Researcher: This site on bacterial archemetzincin combines a strand edge that offers backbone hydrogen bonds with greasy helices bordered by polar side chains. How does a minibinder cover the hydrocarbon while satisfying the polar groups?

The target is: MGTPEYAYDKGRLQYNAKLILRRLIKQVSRDTFKYMGVTQVDLFVPILKYVFGVAQMEGVCSVISTHRLRPQFYDQQPNQTLFLERVQKTALHELGHCFGLTHCRNRHCVMYSSTRIEDTDSKKIDFCPSCQDVFQWHREREFNNQ

The starting binder is: VKLTAREQRERLYAAYLRELRAAFEEMARREAQGVPYSAFKFRLRNGVLRSTVYALLEDGRELPN

Structure prediction before any mutation:
Amino acid sequence: MGTPEYAYDKGRLQYNAKLILRRLIKQVSRDTFKYMGVTQVDLFVPILKYVFGVAQMEGVCSVISTHRLRPQFYDQQPNQTLFLERVQKTALHELGHCFGLTHCRNRHCVMYSSTRIEDTDSKKIDFCPSCQDVFQWHREREFNNQ
Amino acid sequence: VKLTAREQRERLYAAYLRELRAAFEEMARREAQGVPYSAFKFRLRNGVLRSTVYALLEDGRELPN
């Protein structure tokens, strides 16, 4: 997926994440289990200044952006380990939504809602025990429907 | 020896985590090399979970993986 010019908003200098997600949904084939778009451009949804990602709730498709996950975005030196951790947390969060999980109040759970990068940095690359149980229940239900 | 339904689901969960990790490690390599990336997709086919990382060139051609 190249630069998603169809989603660009000149006034915000950002890309509408819902339009990108809609485009991915149209590209899903029958043999696709999950489909995650990863973009380097900055994302928004209308009511928020930016988002790290969006997903279909109980669906196949999600989108994440690495734009604000890079340490360089915050005037820091490159850090591949930190970048990878941020990407993994963001991706797992959106996959959690794809399997039906909602946001968690536990700030160390990957399903905690990140409104800024410090939220992402403080949470673990893992579901809390309660979300892990819900995640397993959804995965088992989805597998049994195949 | 055959796997039970529960054991098959556990293997599918483990495969998801492994493929997710592999895809992000590939993205991190591309980021470090300045090679753009655009998407990855998980496919389940004949009980095998596969992932593909696409280049920014859009053509969607299979990459070595």
């Amino acid at each position: 997926m190249g630069t998603p010019e169809y989603a660009y908003d000149k006034g915000r200098l950002q890309y509408n994440a819902k339009l990108i997600l809609r485009r991915l949904i149209k590209q899903v084939s029958r043999d696709t289990f999950k489909y995650m778009g990863v973009t380097q451009v900055d994302l928004f949804v209308p009511i928020l200044k930016y988002v790290f990602g969006v997903a279909q709730m109980e669906g196949v498709c999600s989108v994440i952006s690495t734009h604000r996950l890079r340490p360089q975005f915050y005037d820091q030196q490159p850090n591949q380990t930190l970048f990878l951790e941020r990407v993994q947390k963001t991706a797992l969060h959106e996959l959690g939504h794809c399997f039906g999980l909602t946001h968690c109040r536990n700030r160390h759970c990957v399903m905690y809602s990140s409104t800024r990068i410090e939220d992402t940095d403080s949470k673990k690359i893992d579901f809390c025990p309660s979300c892990q149980d819900v995640f397993q229940w959804h995965r088992e239900r989805e597998f049994n429907n195949q | 020896v055959k796997l039970t339904a529960r054991e098959q689901r556990e293997r599918l969960y483990a495969a998801y985590l492994r493929e997710l990790r592999a895809a992000f490690e590939e993205m991190a390599r591309r980021e470090a090399q300045g090679v753009p990336y655009s998407a990855f997709k998980f496919r389940l086919r004949n009980g095998v979970l596969r992932s593909t990382v696409y280049a920014l060139l859009e053509d969607g051609r299979e990459l070595p993986n």

Modeller: It lays its first helix against the target's helices and pairs its first strand with that edge. All structures and binding effects here are predicted rather than measured. Each variant is compared with the incumbent, the best design so far.

Researcher: What does K41→R do in the binder's first strand?

Modeller: It ranks about the same, so lysine stays. Both long, positive side chains rest against target T32 and Y35.

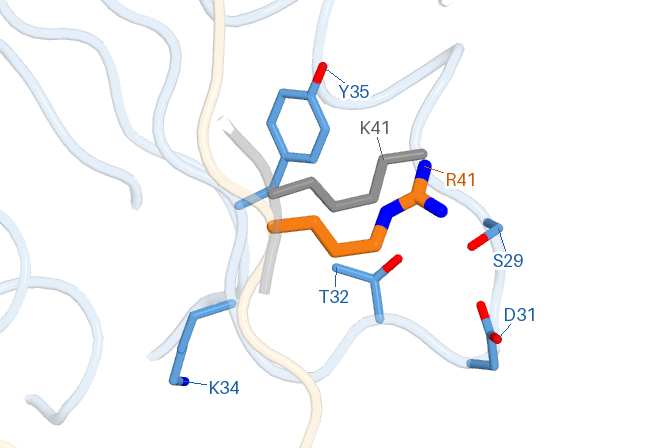
K41→R, with the old side chain gray, the new orange, and target residues including T32 and Y35 blue. Only one of the repeated predictions is pictured each time, with dashes for its possible hydrogen bonds; the text goes by what most predictions agree on, which may be fewer bonds.

Researcher: And A5→Y, early in the helix?

Modeller: Predicted affinity is essentially unchanged, and alanine stays. Neither residue makes lasting contact with the target, so the ring appears to have no partner.

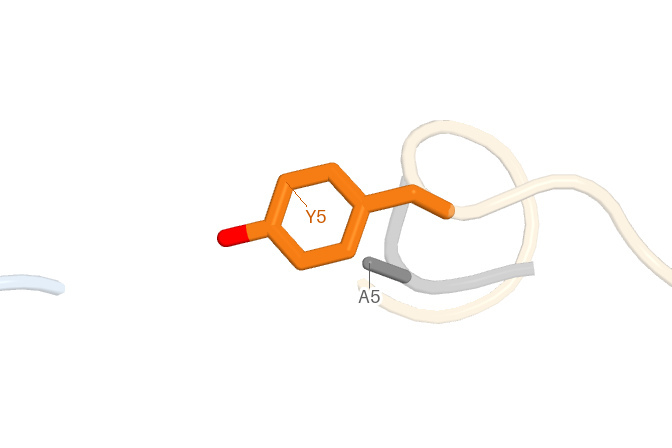
A5→Y, with the old binder overlaid on the new pose and no target residue close enough to draw.

Researcher: What about L57→D, in a binder loop?

Modeller: It is expected to enhance affinity greatly and becomes the incumbent. Leucine has no steady contact and aspartate only grazes target G2, which hardly explains the gain. The pose shifts, however: binder P36 gains a backbone hydrogen bond with target Q40, and binder E31 replaces Y37 in bonding to target T66. The benefit may be indirect.

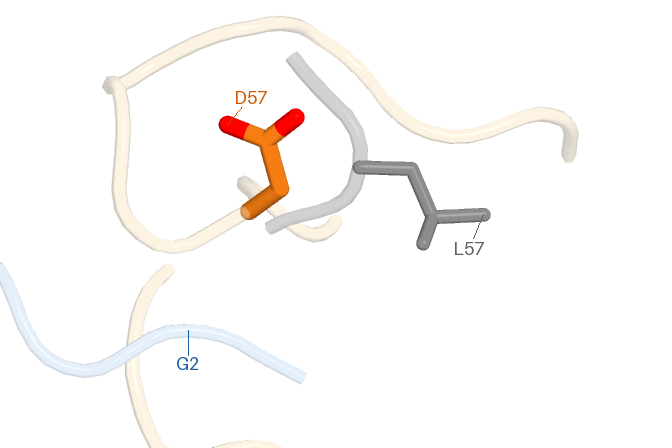
L57→D near target G2, with the old binder overlaid on the new pose.

Researcher: Next door, how does L56→E fare?

Modeller: It ranks lower and is dropped. Leucine brushes target G2, L24 and Y35; glutamate lies against target M1 and hydrogen-bonds to Y35. That bond may not repay placing a charge in partly greasy surroundings, and the hydrogen bonds from binder E31 and P36 disappear.

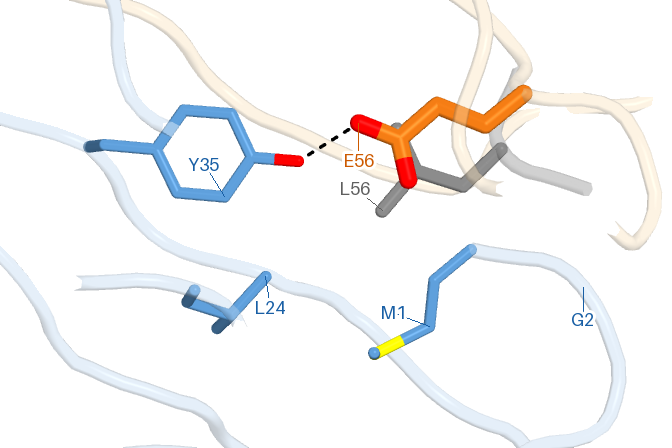
L56→E among target M1, G2, L24 and Y35.

Researcher: Further along the loop, R61→D?

Modeller: The charge reversal is computed to be neutral and is not kept. A hydrogen bond to target Q27 exists either way, through the backbone with arginine and through the side chain with aspartate.

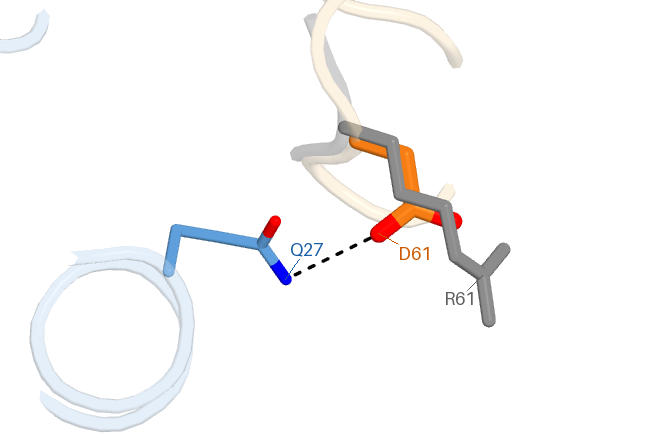
R61→D beside target Q27.

Researcher: Back on the first strand, S38→I?

Modeller: The ranking hardly moves, so serine remains. Both residues pair with target V38 through the backbone, and isoleucine's added side-chain contact with that valine brings no evident advantage.

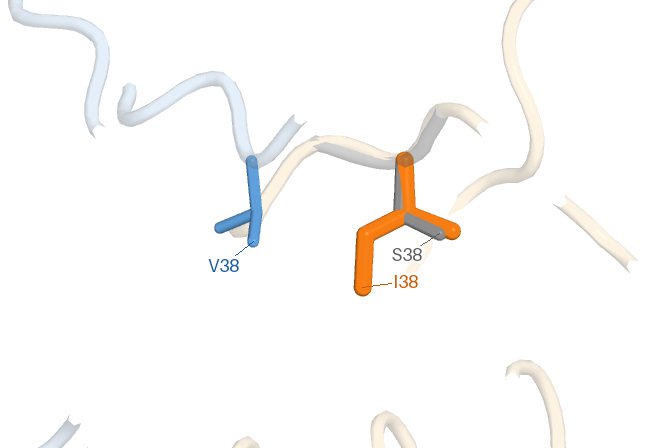
S38→I beside target V38.

Researcher: What happens with E10→S + Y16→S in the helix?

Modeller: Together they leave predicted stability about level, and neither is retained. Binder position 10 trades a glancing contact with target Q132 for one with Q136. Serine at 16 gives up tyrosine's packing against target F99 and F135. New contacts elsewhere, including a salt bridge from binder R9 to target E140, may compensate.

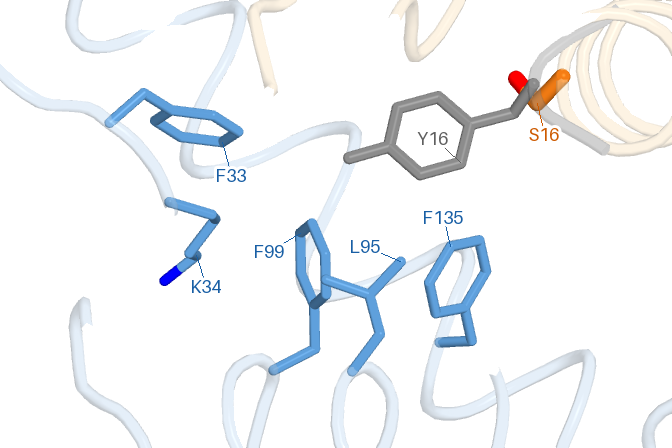
Y16→S with target F33, K34, L95, F99 and F135.

Researcher: And F24→L + Y37→I, in helix and strand?

Modeller: This pair is predicted to destabilize the complex, so the incumbent stands. Leucine still meets target V87, Q88 and A91 but loses M36. Isoleucine keeps target T39 while losing tyrosine's contacts with G2, P4 and V38. Reduced coverage could be responsible, but neither mutation can be blamed alone.

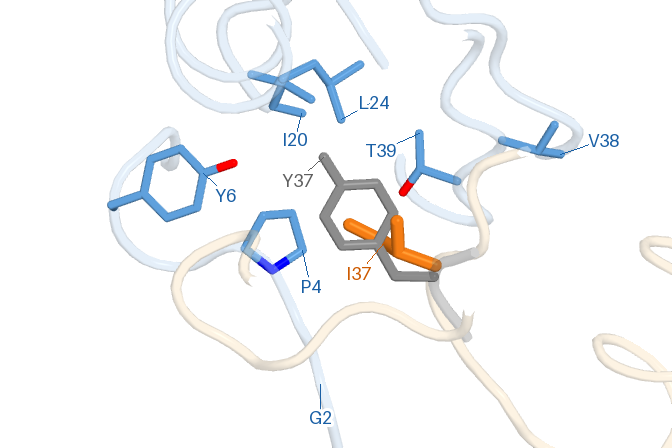
Y37→I with target residues including G2, P4, V38 and T39.

Researcher: How about L56→K in the loop?

Modeller: It is expected to reduce affinity sharply and is discarded. Lysine loses leucine's light contacts with target G2, L24 and Y35, and binder D59 loses its salt bridge to target R23. Since both charges fare worse than leucine, this spot probably prefers a nonpolar side chain.

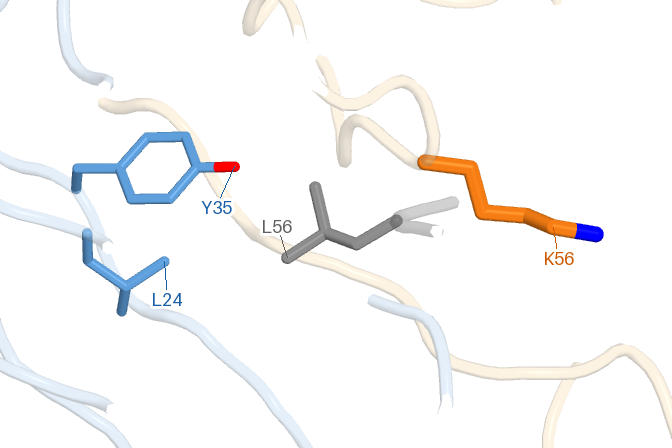
L56→K near target L24 and Y35.

Researcher: What of F40→D + A55→V, in strand and loop?

Modeller: The combination is computed to be unfavorable and is set aside. Binder F40 pairs with the backbone of target M36 and leans on V38. Aspartate does neither, and the binder sits differently. Valine at 55 just reaches target V38, where alanine has no steady contact. A charge on the pairing strand plausibly disrupts it, though the two effects are not separated.

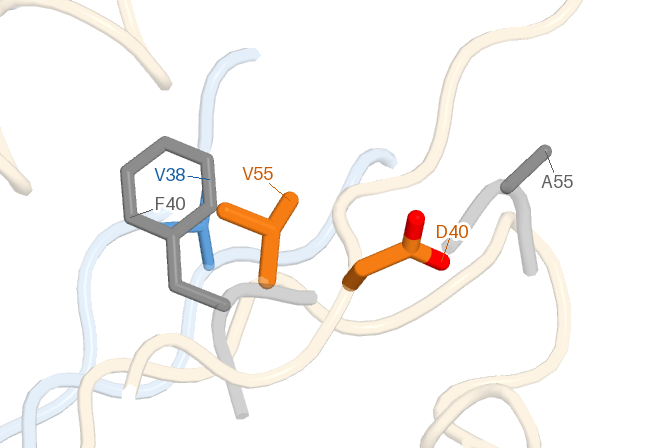
F40→D + A55→V near target V38, with the old binder overlaid on the new pose.

Researcher: Further down that strand, R43→V?

Modeller: It ranks alongside the incumbent, which keeps arginine. A salt bridge to target D31 gives way to faint contact with D31 and F33, suggesting that this ion pair adds little overall.

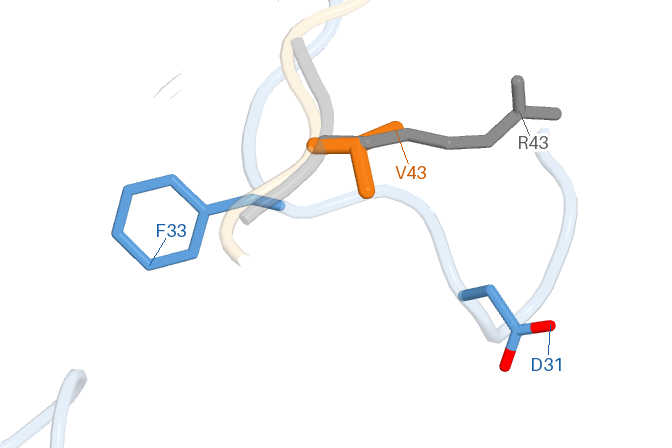
R43→V beside target D31 and F33.

Researcher: And R9→V in the helix?

Modeller: Valine is predicted to stabilize the complex and is carried forward. In the incumbent, arginine touches target Q136 and makes a backbone hydrogen bond to it. Valine nestles against target F135, Q136, R139, E140 and F143, while binder R6 gains a bond to target Q136 and a salt bridge with E140. A compact side chain may let the helices fit together better.

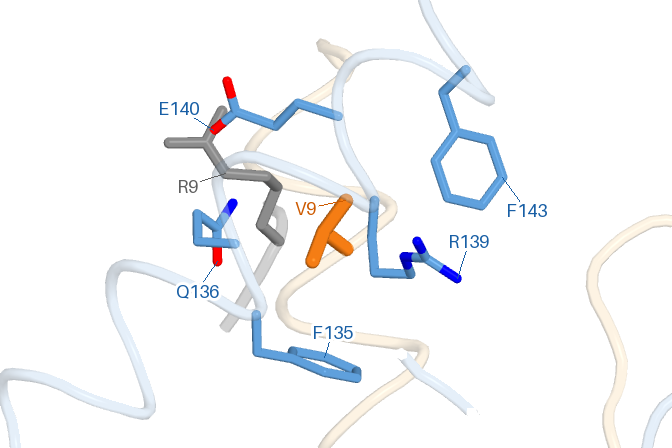
R9→V with target F135, Q136, R139, E140 and F143, the old binder overlaid on the new pose.

Researcher: Two turns along, what does Y16→L do?

Modeller: It ranks higher and joins the incumbent. Tyrosine at this stage contacts target F33, K34, L95 and F99, whereas leucine keeps only F99, so the contacts alone do not explain it. Leucine may fit this hydrophobic patch more comfortably while preserving packing that serine lacks.

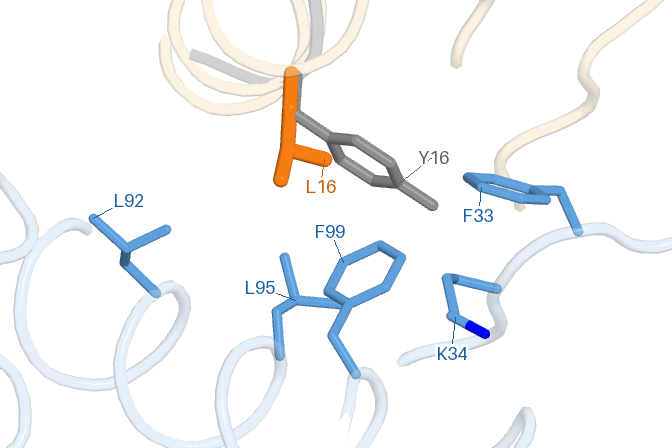
Y16→L among target F33, K34, L92, L95 and F99.

Researcher: Near the helix's start, R6→D?

Modeller: No appreciable affinity change is expected, and arginine stays. Aspartate hydrogen-bonds to target Q136, replacing arginine's backbone bond and packing there. It also puts a negative charge near target E140, with no apparent net cost.

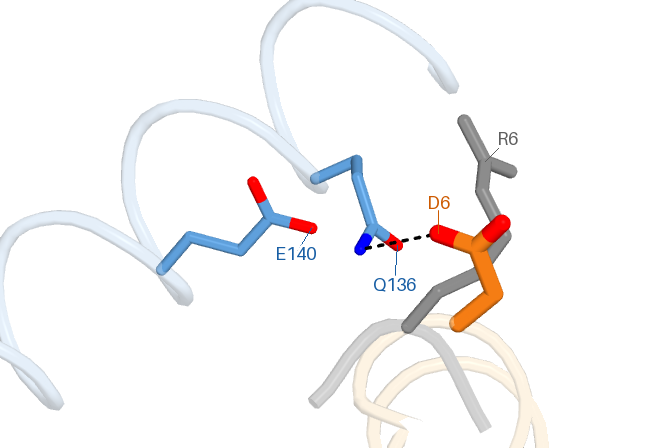
R6→D beside target Q136 and E140.

Researcher: How does F24→V + L56→F compare?

Modeller: The pair is computed to be favorable, and both mutations are kept. On the helix, valine retains target V87 and Q88, gives up I64 and A91, and picks up L84. In the loop, phenylalanine settles against target M1 and L24, where leucine only skims the surface. That fits a nonpolar preference at 56, but the credit belongs to the pair.

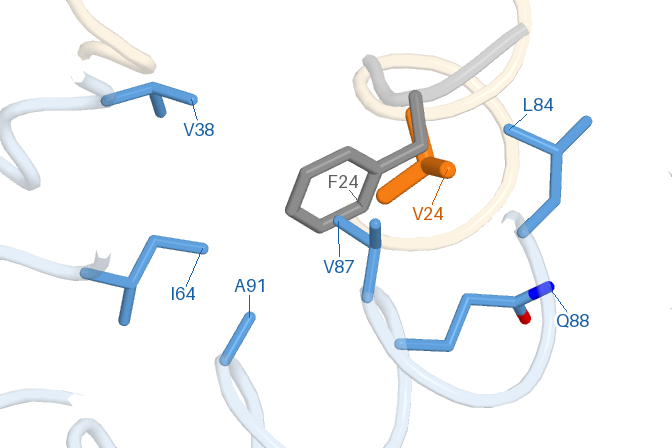
F24→V with target residues including I64, L84, V87, Q88 and A91.

Researcher: What about V9→N + L49→V, the latter on the second strand?

Modeller: They rank about even with the incumbent and are not adopted. Asparagine loses valine's contacts with target F135 and Q136 but stays against R139 and hydrogen-bonds to it. Shortening binder residue 49 removes its contact with target F33. New polar contacts may offset the lost packing.

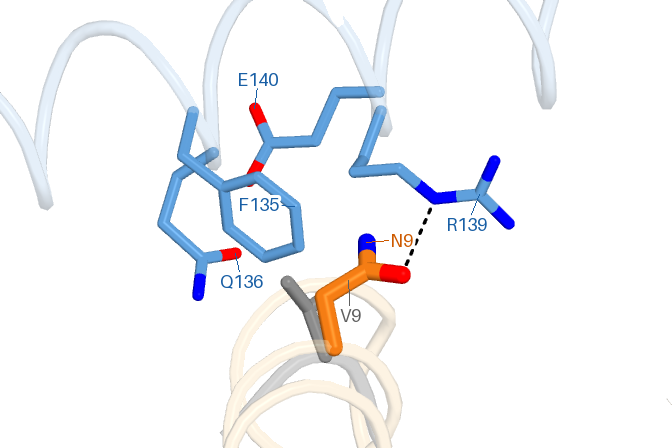
V9→N near target F135, Q136, R139 and E140.

Researcher: And V24→W in the helix?

Modeller: Tryptophan is expected to reduce affinity, so valine remains. The ring keeps target L84 and V87 and exchanges Q88 for F83. Binder R21 and A28 also lose contact with target Q88 and L84, respectively, which suggests that the bulk holds neighboring turns away.

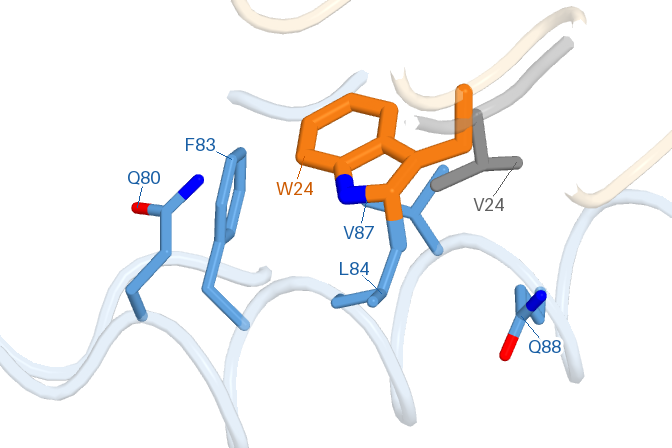
V24→W among target Q80, F83, L84, V87 and Q88.

Researcher: Which design ranks highest overall?

Modeller: The one carrying R9→V + Y16→L + F24→V + L56→F + L57→D. It ranks far above the start, with a confidently predicted interface.

Its sequence is: VKLTAREQVERLYAALLRELRAAVEEMARREAQGVPYSAFKFRLRNGVLRSTVYAFDEDGRELPN

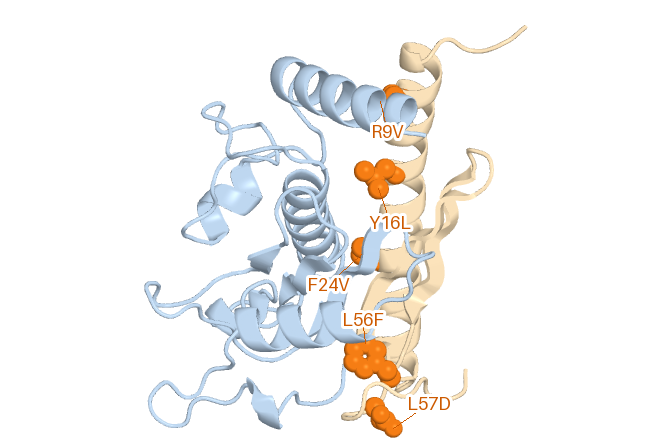
The final complex, with the target pale blue, the binder pale orange, and side chains that differ from the start as orange spheres.

Researcher: So what does this target want from a binder?

Modeller: The predictions favor a helix with a face of modestly sized hydrophobic residues: binder V9 against target F135, Q136 and R139, binder L16 against target F99, and binder L20, V24 and M27 along the target helix from F83 to L92. Binder Y13 adds aromatic packing and hydrogen bonds to target D126 and the backbone of F127.

They also favor a strand paired through binder S38, F40 and F42 with the target's edge from F33 to V38, its two rings covering nonpolar surface. In the binder's loop, they prefer aspartate at 57, probably for its effect on the pose, and a hydrophobic residue at 56, with phenylalanine supported only together with valine at 24.

They disfavor either charge at binder position 56, tryptophan at 24, and the combinations F24→L + Y37→I and F40→D + A55→V. The substitutions seen at binder positions 5, 6, 38, 41, 43 and 61 make little predicted difference.